# Nanobody edits at a helical site on flagellar FliJ

The target was the flagellar protein FliJ from Planctomycetota, or possibly one domain of it.

Target sequence: MSVLSPWLATLQHVREYRRDAALRSLAQSIQAATKIRDTADEVATTLSGLGKAQKASDHVRRLDTERLRQVCLERDRLQSILTDLRRQLIAAEKLVRQTQETAAAKHVEAEVLRRLQDRLDSTIRQAQRRQEEQTPAETFASLCNGRHPG

The site lay on helices and took in the target's K35 to A53 and R67 to Q88. It combined nonpolar residues such as I36, V43, L78, I81 and L85 with charged ones such as E42, E74, R77 and D84. The binder was a 125-residue nanobody, numbered here sequentially and not by an antibody scheme.

Starting nanobody: QVQLQESGGGLVQAGGSLRLSCAASGHTYRIKAVGWFRQAPGKEREFVGAINTRSGTTSYADSVKDRFTISRDNAKNTVYLEMNNLKPEDTAVYYCAARNFSGVDYSNQGYYVYWGQGTQVTVSS

This is the structural model for those sequences.
Amino acid sequence: MSVLSPWLATLQHVREYRRDAALRSLAQSIQAATKIRDTADEVATTLSGLGKAQKASDHVRRLDTERLRQVCLERDRLQSILTDLRRQLIAAEKLVRQTQETAAAKHVEAEVLRRLQDRLDSTIRQAQRRQEEQTPAETFASLCNGRHPG
Amino acid sequence: QVQLQESGGGLVQAGGSLRLSCAASGHTYRIKAVGWFRQAPGKEREFVGAINTRSGTTSYADSVKDRFTISRDNAKNTVYLEMNNLKPEDTAVYYCAARNFSGVDYSNQGYYVYWGQGTQVTVSS
Repeated sequence: MSVLSPWLATLQHVREYRRDAALRSLAQSIQAATKIRDTADEVATTLSGLGKAQKASDHVRRLDTERLRQVCLERDRLQSILTDLRRQLIAAEKLVRQTQETAAAKHVEAEVLRRLQDRLDSTIRQAQRRQEEQTPAETFASLCNGRHPG
Repeated sequence: QVQLQESGGGLVQAGGSLRLSCAASGHTYRIKAVGWFRQAPGKEREFVGAINTRSGTTSYADSVKDRFTISRDNAKNTVYLEMNNLKPEDTAVYYCAARNFSGVDYSNQGYYVYWGQGTQVTVSS
């Protein structure tokens, strides 16, 4: 029997809802950080490829200053982009840490209540077993008298 | 190098439709994303929409989201902008732009490395 059950069920529902919302926020922040990191890695790979193409071109061709100038401009643009992406990544990783701390706190709040319910249920089952072993008629009489258990 | 050429611009009545093309040539294997931007007279260039050329995933500015569609034909190295239900405020020079990486910030014009010359779209009332 759980006279507190409707009230505890409502409180548990609220805490589980808040925990689940915090977990969704955490997942979103992780996804955002991962996307920025993967983009930065792709830009870094592209920069490495430009370096290799530049070396090959230098060995094969005579002086072509306009082509070399265009490659340098592209490299400088991509390096600037990479720097900006790495700055964004720092901010995104900070948000991941913040949402992780929130989710951990909400998890603890829900877990504490769940453990209290488990201990209450266990105590009730133990009392019911002792009552059934000793005085089954007393158990029936207690229910019929309407005494509020507390 | 990558060269981009827009085509398909012109004059159209309000409510009408127009399809722009962005043909790429040169080192087209480097292109990972194509964006469309537009610039009305006296205004700054603004993002219209973009497509990831590998996955086909698209994104759009809110002002055009239900009216414009971006598609691709990788065999022709061409990206299209289909514009429906055109309004006078859509009047602008439309530019296609390309970049050699995908991922985030498709609306950031500073992330596009190659640019076309632009094509005029005029929507009469």

Its contacts came mostly from CDR3, with a salt bridge from K32 in CDR1 to the target's E42. All structures were computer models, and every effect on binding was predicted from them, not measured. Each candidate was made from the running best and compared with it.

## 1. Y106V

The binder's Y106, in CDR3, had no consistent contact with the target. With valine in its place, the candidate was predicted to bind more tightly and became the running best. V106 made no lasting contact either, and the backbone hydrogen bond from the binder's Y112 to the target's R77 was lost in this model. The contacts did not explain the gain.

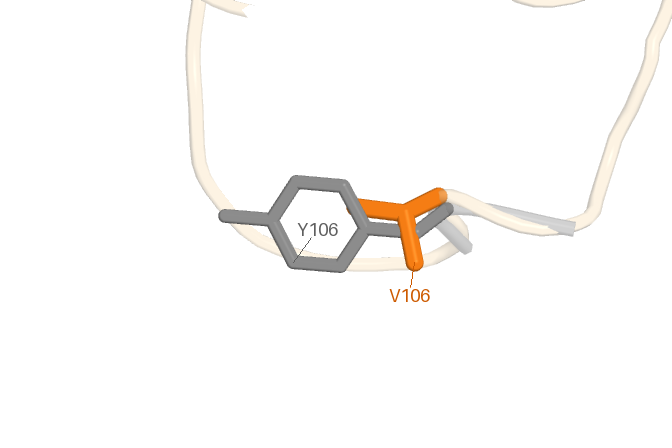
Y106V is shown with no target residue near enough to draw; close-ups show old side chains in gray, new ones in orange and target residues in blue. These views use one predicted model apiece and draw its polar contacts as dashes; the text counts only contacts that most of the models share.

## 2. G103N and Y114L

In CDR3, G103 only grazed the target's T39, while Y114 lay against the target's E74 and hydrogen-bonded to it. The pair of edits was predicted to be very harmful, and no reliable binding pose emerged. Asparagine may have disturbed a turn that suited glycine, or leucine may have been a poor neighbour for the acidic E74, but the effects could not be separated.

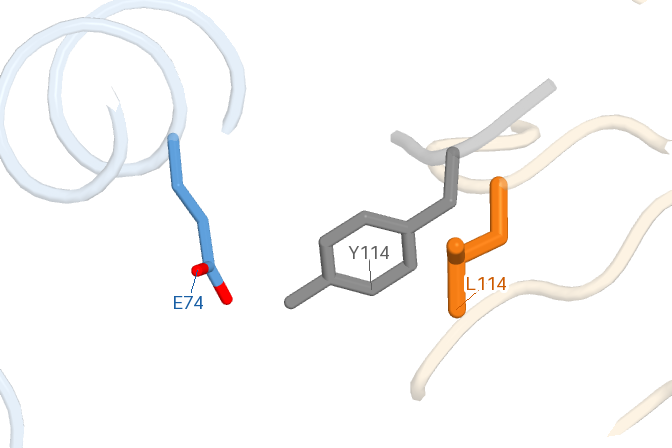
Y114L is shown beside the target's E74.

## 3. F101D and Y111H

These edits replaced two aromatic residues of CDR3. F101 nestled among the target's T39, E42, V43, L78 and I81. Y111 covered the target's I81, D84 and L85 and hydrogen-bonded to D84 and Q88. The candidate was predicted to bind far more weakly, and could not be placed on the target with confidence. Aspartate probably suited the largely nonpolar patch poorly, especially beside the like charge of E42, and the smaller histidine may have added to the loss.

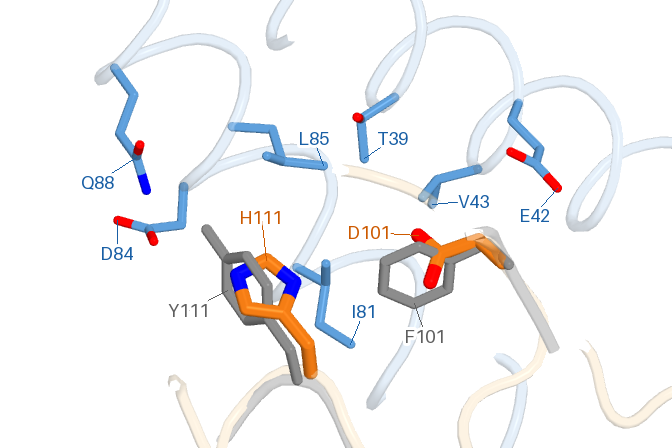
F101D and Y111H, overlaid on the earlier pose, are shown with target residues including E42, V43, I81, D84 and L85.

## 4. F101Q and Y111K

The same rings, F101 near the target's V43 and L78 and Y111 over its I81 and L85, became glutamine and lysine. Predicted binding was much worse, with no dependable pose. Lysine could in principle pair with the target's D84, but flexible, polar side chains probably could not replace the broad surfaces of the rings.

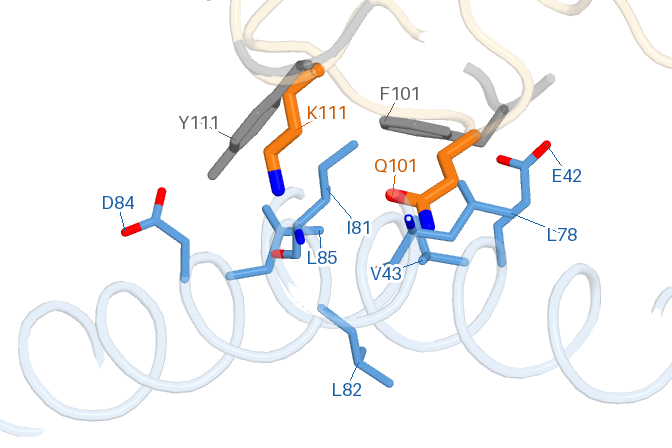
F101Q and Y111K, overlaid on the earlier pose, are shown with target residues including V43, L78, I81, D84 and L85.

## 5. F101K

Here only the binder's F101 changed, from a ring touching both nonpolar residues and the target's E42 to a lysine. This edit was predicted to be very harmful, leaving the binding pose uncertain. It showed that changing position 101 was enough to undo the modelled interface. Any attraction to E42 apparently could not repay the loss of hydrophobic contact.

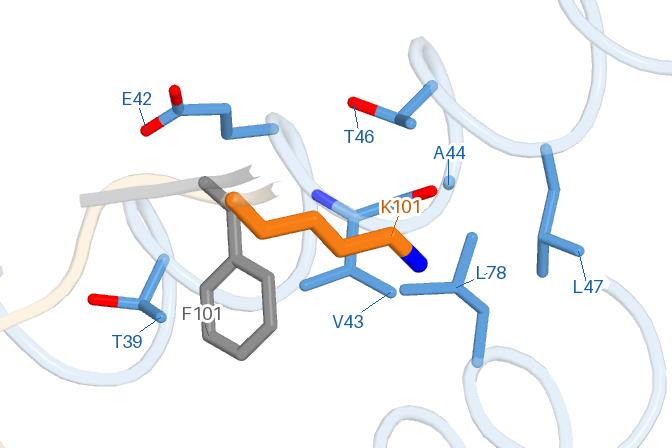
F101K, overlaid on the earlier pose, is shown with target residues including T39, E42, V43 and L78.

## 6. S102D and D105V

In CDR3, S102 hydrogen-bonded to the target's E42 through both backbone and side chain, and D105 hydrogen-bonded to the target's Q88. The candidate was predicted to bind far worse and had no trustworthy pose. Repulsion between the new aspartate and E42 was a plausible cause, although the valine could also have contributed.

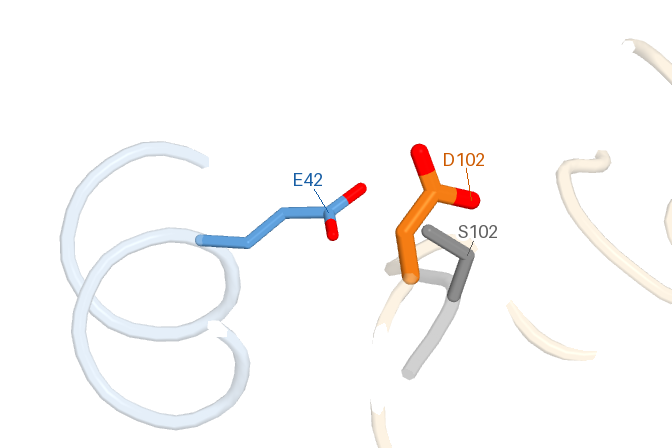
S102D, overlaid on the earlier pose, is shown beside the target's E42.

## 7. V104S

The binder's V104 rested against the target's K35, I36 and T39, with a backbone hydrogen bond to T39. With serine there, the nanobody was predicted to bind more weakly. S104 merely brushed T39. The binder's D105 also lost its bond to the target's Q88, though its V113 gained contact with the target's L78. Serine was probably too small and polar to cover I36 and the hydrocarbon part of K35.

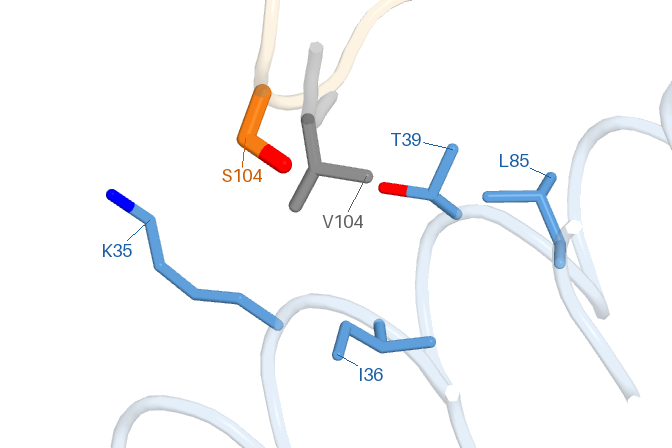
V104S is shown with the target's K35, I36, T39 and L85.

## 8. D105E

This edit kept the charge of the binder's D105, which hydrogen-bonded to the target's Q88, but lengthened it by one carbon. It was predicted to be harmful. E105 found no stable partner. The binder also lost the hydrogen bond from N100 to E74, the contact from F101 to L78 and the backbone bond from S102 to E42. These scattered losses suggested that the longer side chain had shifted the loop.

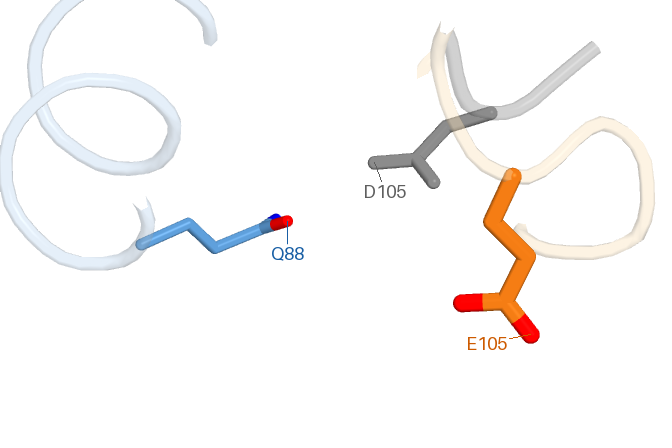
D105E is shown beside the target's Q88.

## 9. F101Q and D105T

Glutamine replaced the binder's F101 in the patch around the target's V43, L78 and I81, and threonine replaced D105, the partner of the target's Q88. The candidate was predicted to bind much more weakly, and the modelling found no convincing pose. Loss of the ring could have sufficed, judging from F101K, so little was learned about threonine.

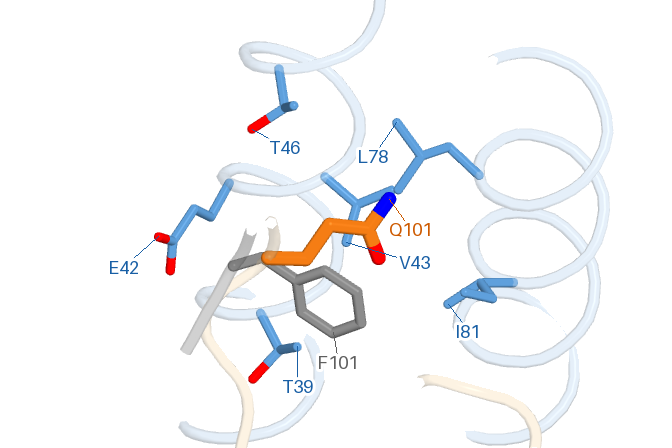
F101Q, overlaid on the earlier pose, is shown with target residues including T39, V43, L78 and I81.

## 10. V104P

Proline was placed at the binder's V104, which touched the target's K35 and I36 and made a backbone hydrogen bond to its T39. The edit was predicted to be very harmful, and no pose could be assigned reliably. Although nonpolar, proline lacks a backbone NH and restricts the chain's shape, either of which may have disrupted the fit against T39.

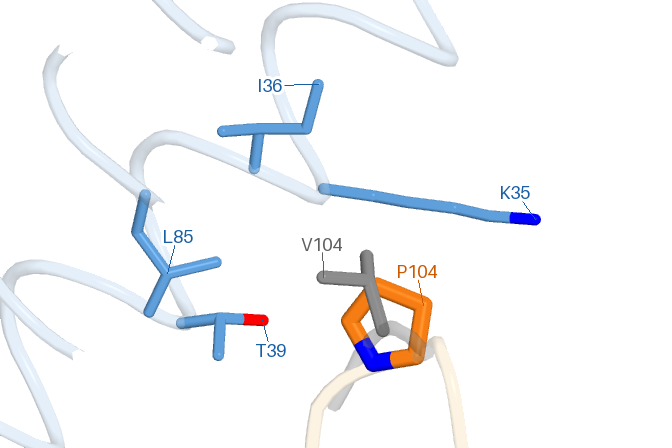
V104P is shown with the target's K35, I36, T39 and L85.

## 11. N100L and V104I

In CDR3, N100 hydrogen-bonded to the target's E74 and touched its L78, while V104 sat against its K35, I36 and T39. The candidate was predicted to bind better and became the running best, with Y106V retained. L100 lay against E74 without a hydrogen bond. I104 kept valine's contacts and also reached the target's L85, while the binder's K32 lost its salt bridge to E42. Wider nonpolar coverage by isoleucine was a plausible reason, but neither edit was tested alone.

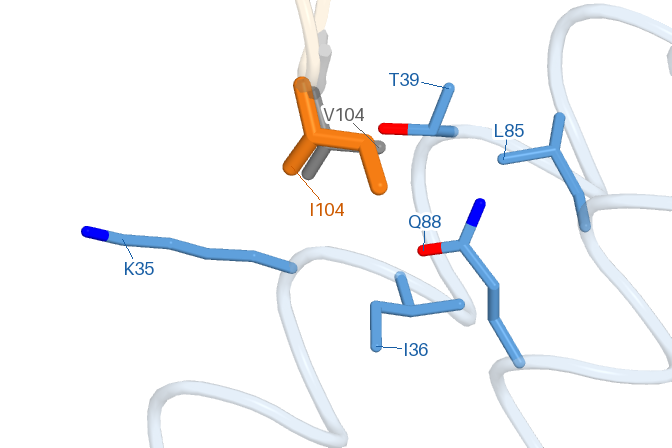
V104I is shown with the target's K35, I36, T39, L85 and Q88.

## 12. R30N and F101M

In the running best, R30 in CDR1 formed a salt bridge with the target's E74, and F101 still occupied the patch between the target's T39 and I81. Predicted binding became far worse. N30 made only slight contact with the target's T46. M101 kept T39, V43 and I81 and reached L85, but left E42 and L78.

The binder's L100 moved from E74 to L78, and the hydrogen bonds from its I104 to T39 and its D105 to Q88 disappeared. Methionine may have seated the loop differently from a rigid ring, though the missing salt bridge could also have mattered.

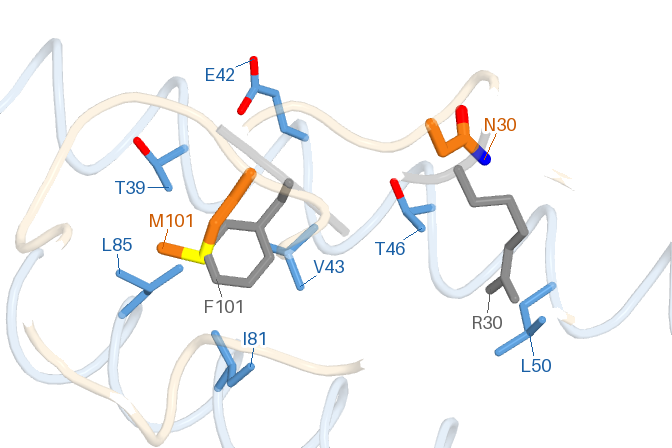
F101M and R30N are shown with target residues including T39, V43, T46, I81 and L85.

## 13. R30A and Y112L

Alanine replaced the binder's R30, which paired with the target's E74. Leucine replaced Y112 in CDR3, whose backbone hydrogen-bonded to the target's R77 in the running best. The candidate was predicted to bind far more weakly and lacked a credible pose. Alanine could not form the salt bridge, and leucine may have supported the loop less well than tyrosine, so the cause remained open.

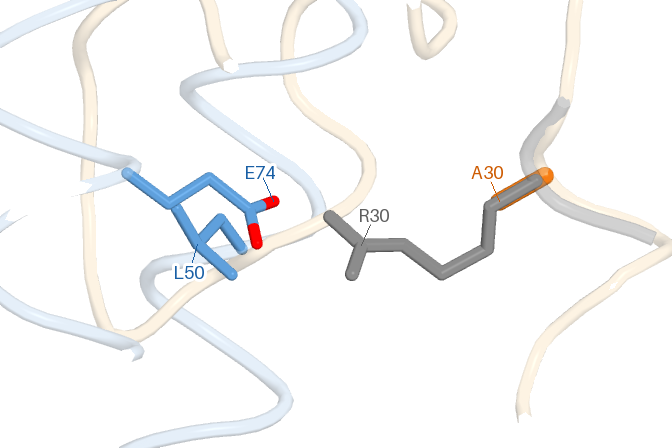
R30A, overlaid on the earlier pose, is shown with the target's L50 and E74.

## 14. F101S and Y112F

This candidate removed the binder's F101 ring from beside the target's V43, L78 and I81, and took the hydroxyl off Y112, whose backbone bonded to the target's R77. The combination was predicted to be very harmful, and its placement on the target was unresolved. Serine was the likelier cause, since it would leave the nonpolar patch uncovered, whereas F112 could in principle keep a backbone bond.

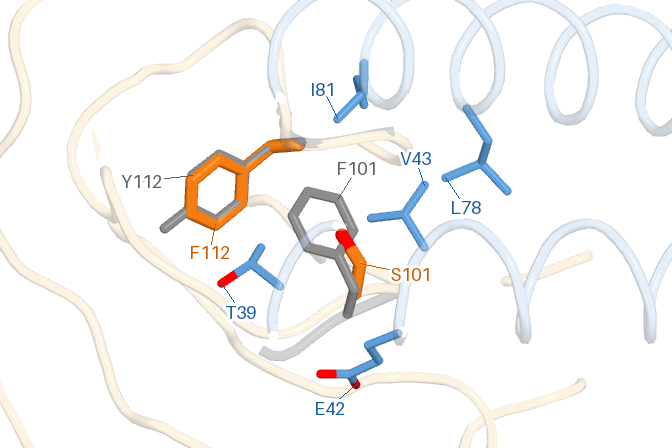
F101S and Y112F, overlaid on the earlier pose, are shown with the target's T39, E42, V43, L78 and I81.

## 15. S102R and Y114K

Basic residues replaced the binder's S102 and Y114, which hydrogen-bonded to the target's E42 and E74, respectively. The pair was predicted to be harmless but brought no gain, and was not carried forward. R102 kept the backbone bond to E42 and leaned against that residue. K114 formed a salt bridge with E74, and the binder's V113 gained contact with the target's R77. The new interactions may simply have offset those given up.

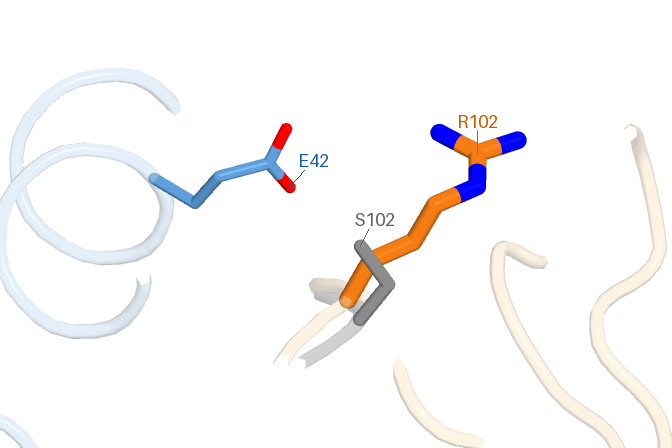
S102R is shown beside the target's E42.

## 16. F101W

Tryptophan offered a larger aromatic ring at the binder's F101, amid the target's T39, E42, V43, L78 and I81. The nanobody was predicted to bind much worse, with no well-supported pose. Aromatic character alone was therefore insufficient in the model, and the patch probably selected for phenylalanine's size and shape.

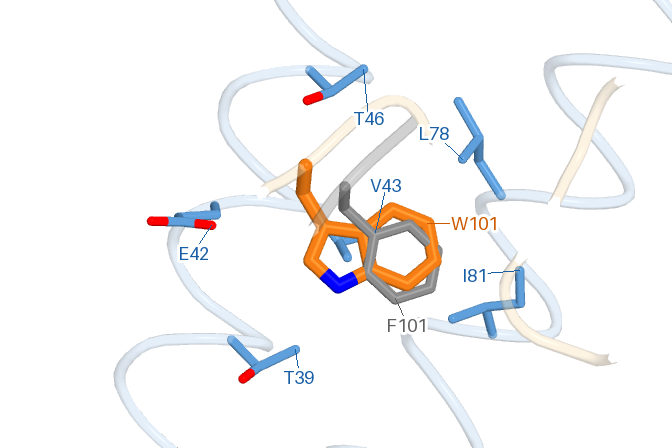
F101W is shown with the target's T39, E42, V43, T46, L78 and I81.

## 17. G110S and Y114F

In CDR3, G110 lightly touched the target's R77 and I81, and Y114 met the target's E74 through close contact and a hydrogen bond. The candidate was predicted to bind about as tightly as the running best, which stayed in place. S110 remained peripheral, and F114 still lay against E74 without the hydrogen bond. The tyrosine hydroxyl thus appeared dispensable.

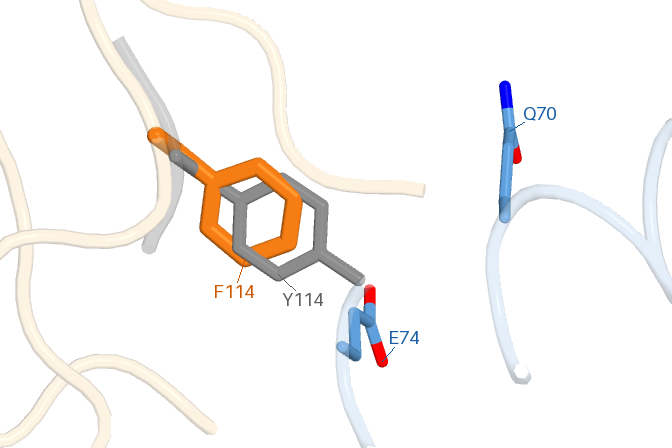
Y114F is shown with the target's Q70 and E74.

## 18. L100P and D105G

The binder's L100 rested against the target's E74, and its D105 hydrogen-bonded to the target's Q88. Together, proline and glycine were predicted to be helpful, and this candidate became the running best. P100 touched the target's T46 and L78 and made a backbone hydrogen bond to T46, while G105 had no persistent contact. The binder's K32 regained its salt bridge to E42, and its V113 reached L78. Stiffening one part of the loop while freeing another may have improved its fit, but the edits' shares were unknown.

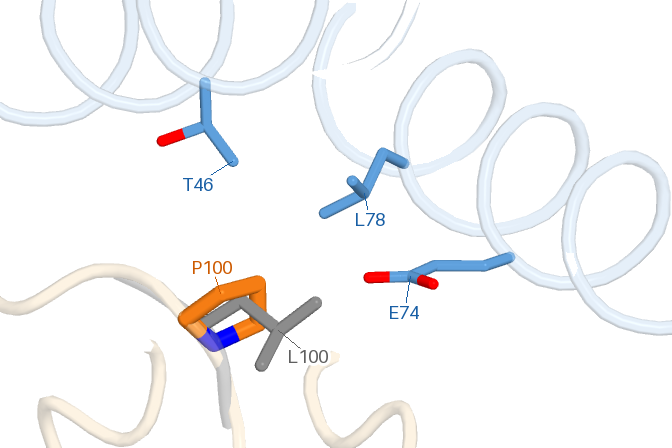
L100P is shown with the target's T46, E74 and L78.

## The resulting design

The overall best was candidate 18, which differed from the start by L100P, V104I, D105G and Y106V. It was predicted to bind far more tightly than the starting nanobody, and its interface was modelled with moderate confidence.

Final nanobody: QVQLQESGGGLVQAGGSLRLSCAASGHTYRIKAVGWFRQAPGKEREFVGAINTRSGTTSYADSVKDRFTISRDNAKNTVYLEMNNLKPEDTAVYYCAARPFSGIGVSNQGYYVYWGQGTQVTVSS

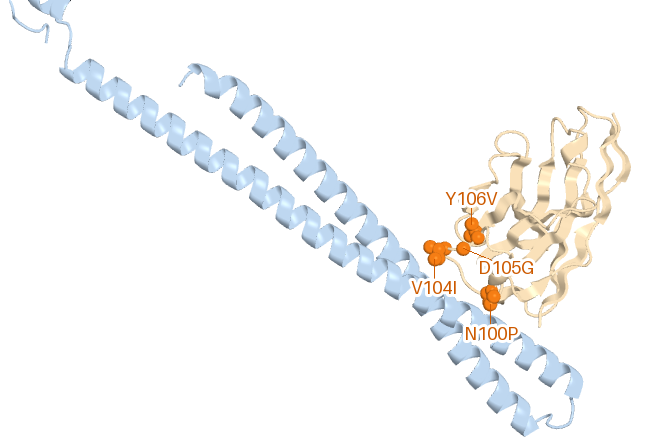
The final complex is shown with the target in pale blue, the binder in pale orange and side chains that differ from the start as orange spheres.

## What the predictions favored at this site

The predictions favored a CDR3 that covered the nonpolar surface of the target's helices. The clearest requirement was phenylalanine at binder position 101, against the target's V43, L78 and I81. Every candidate that replaced it was predicted to bind far worse, including the single edits to lysine and tryptophan. Position 104 favored a branched nonpolar residue, valine or isoleucine, beside the target's I36 and T39, and serine and proline were edits to avoid there. The binder's Y111 covered the target's I81 and L85 and bonded to D84 and Q88, although its importance was never tested alone.

Around this core, the favored design met the target's E74 and E42 with R30 and K32, and bonded to its R77 through the backbone of Y112. Candidates that changed R30 or Y112 fared poorly, always alongside another edit. In paired edits, position 114 tolerated phenylalanine or lysine, and position 102 tolerated arginine, while an acidic residue there, next to the target's E42, looked risky.

The predictions also favored proline at binder position 100 together with glycine at 105, and valine at 106, but not glutamate at 105. Since neither G105 nor V106 had a steady partner on the target, the shape of the loop probably mattered along with its direct contacts.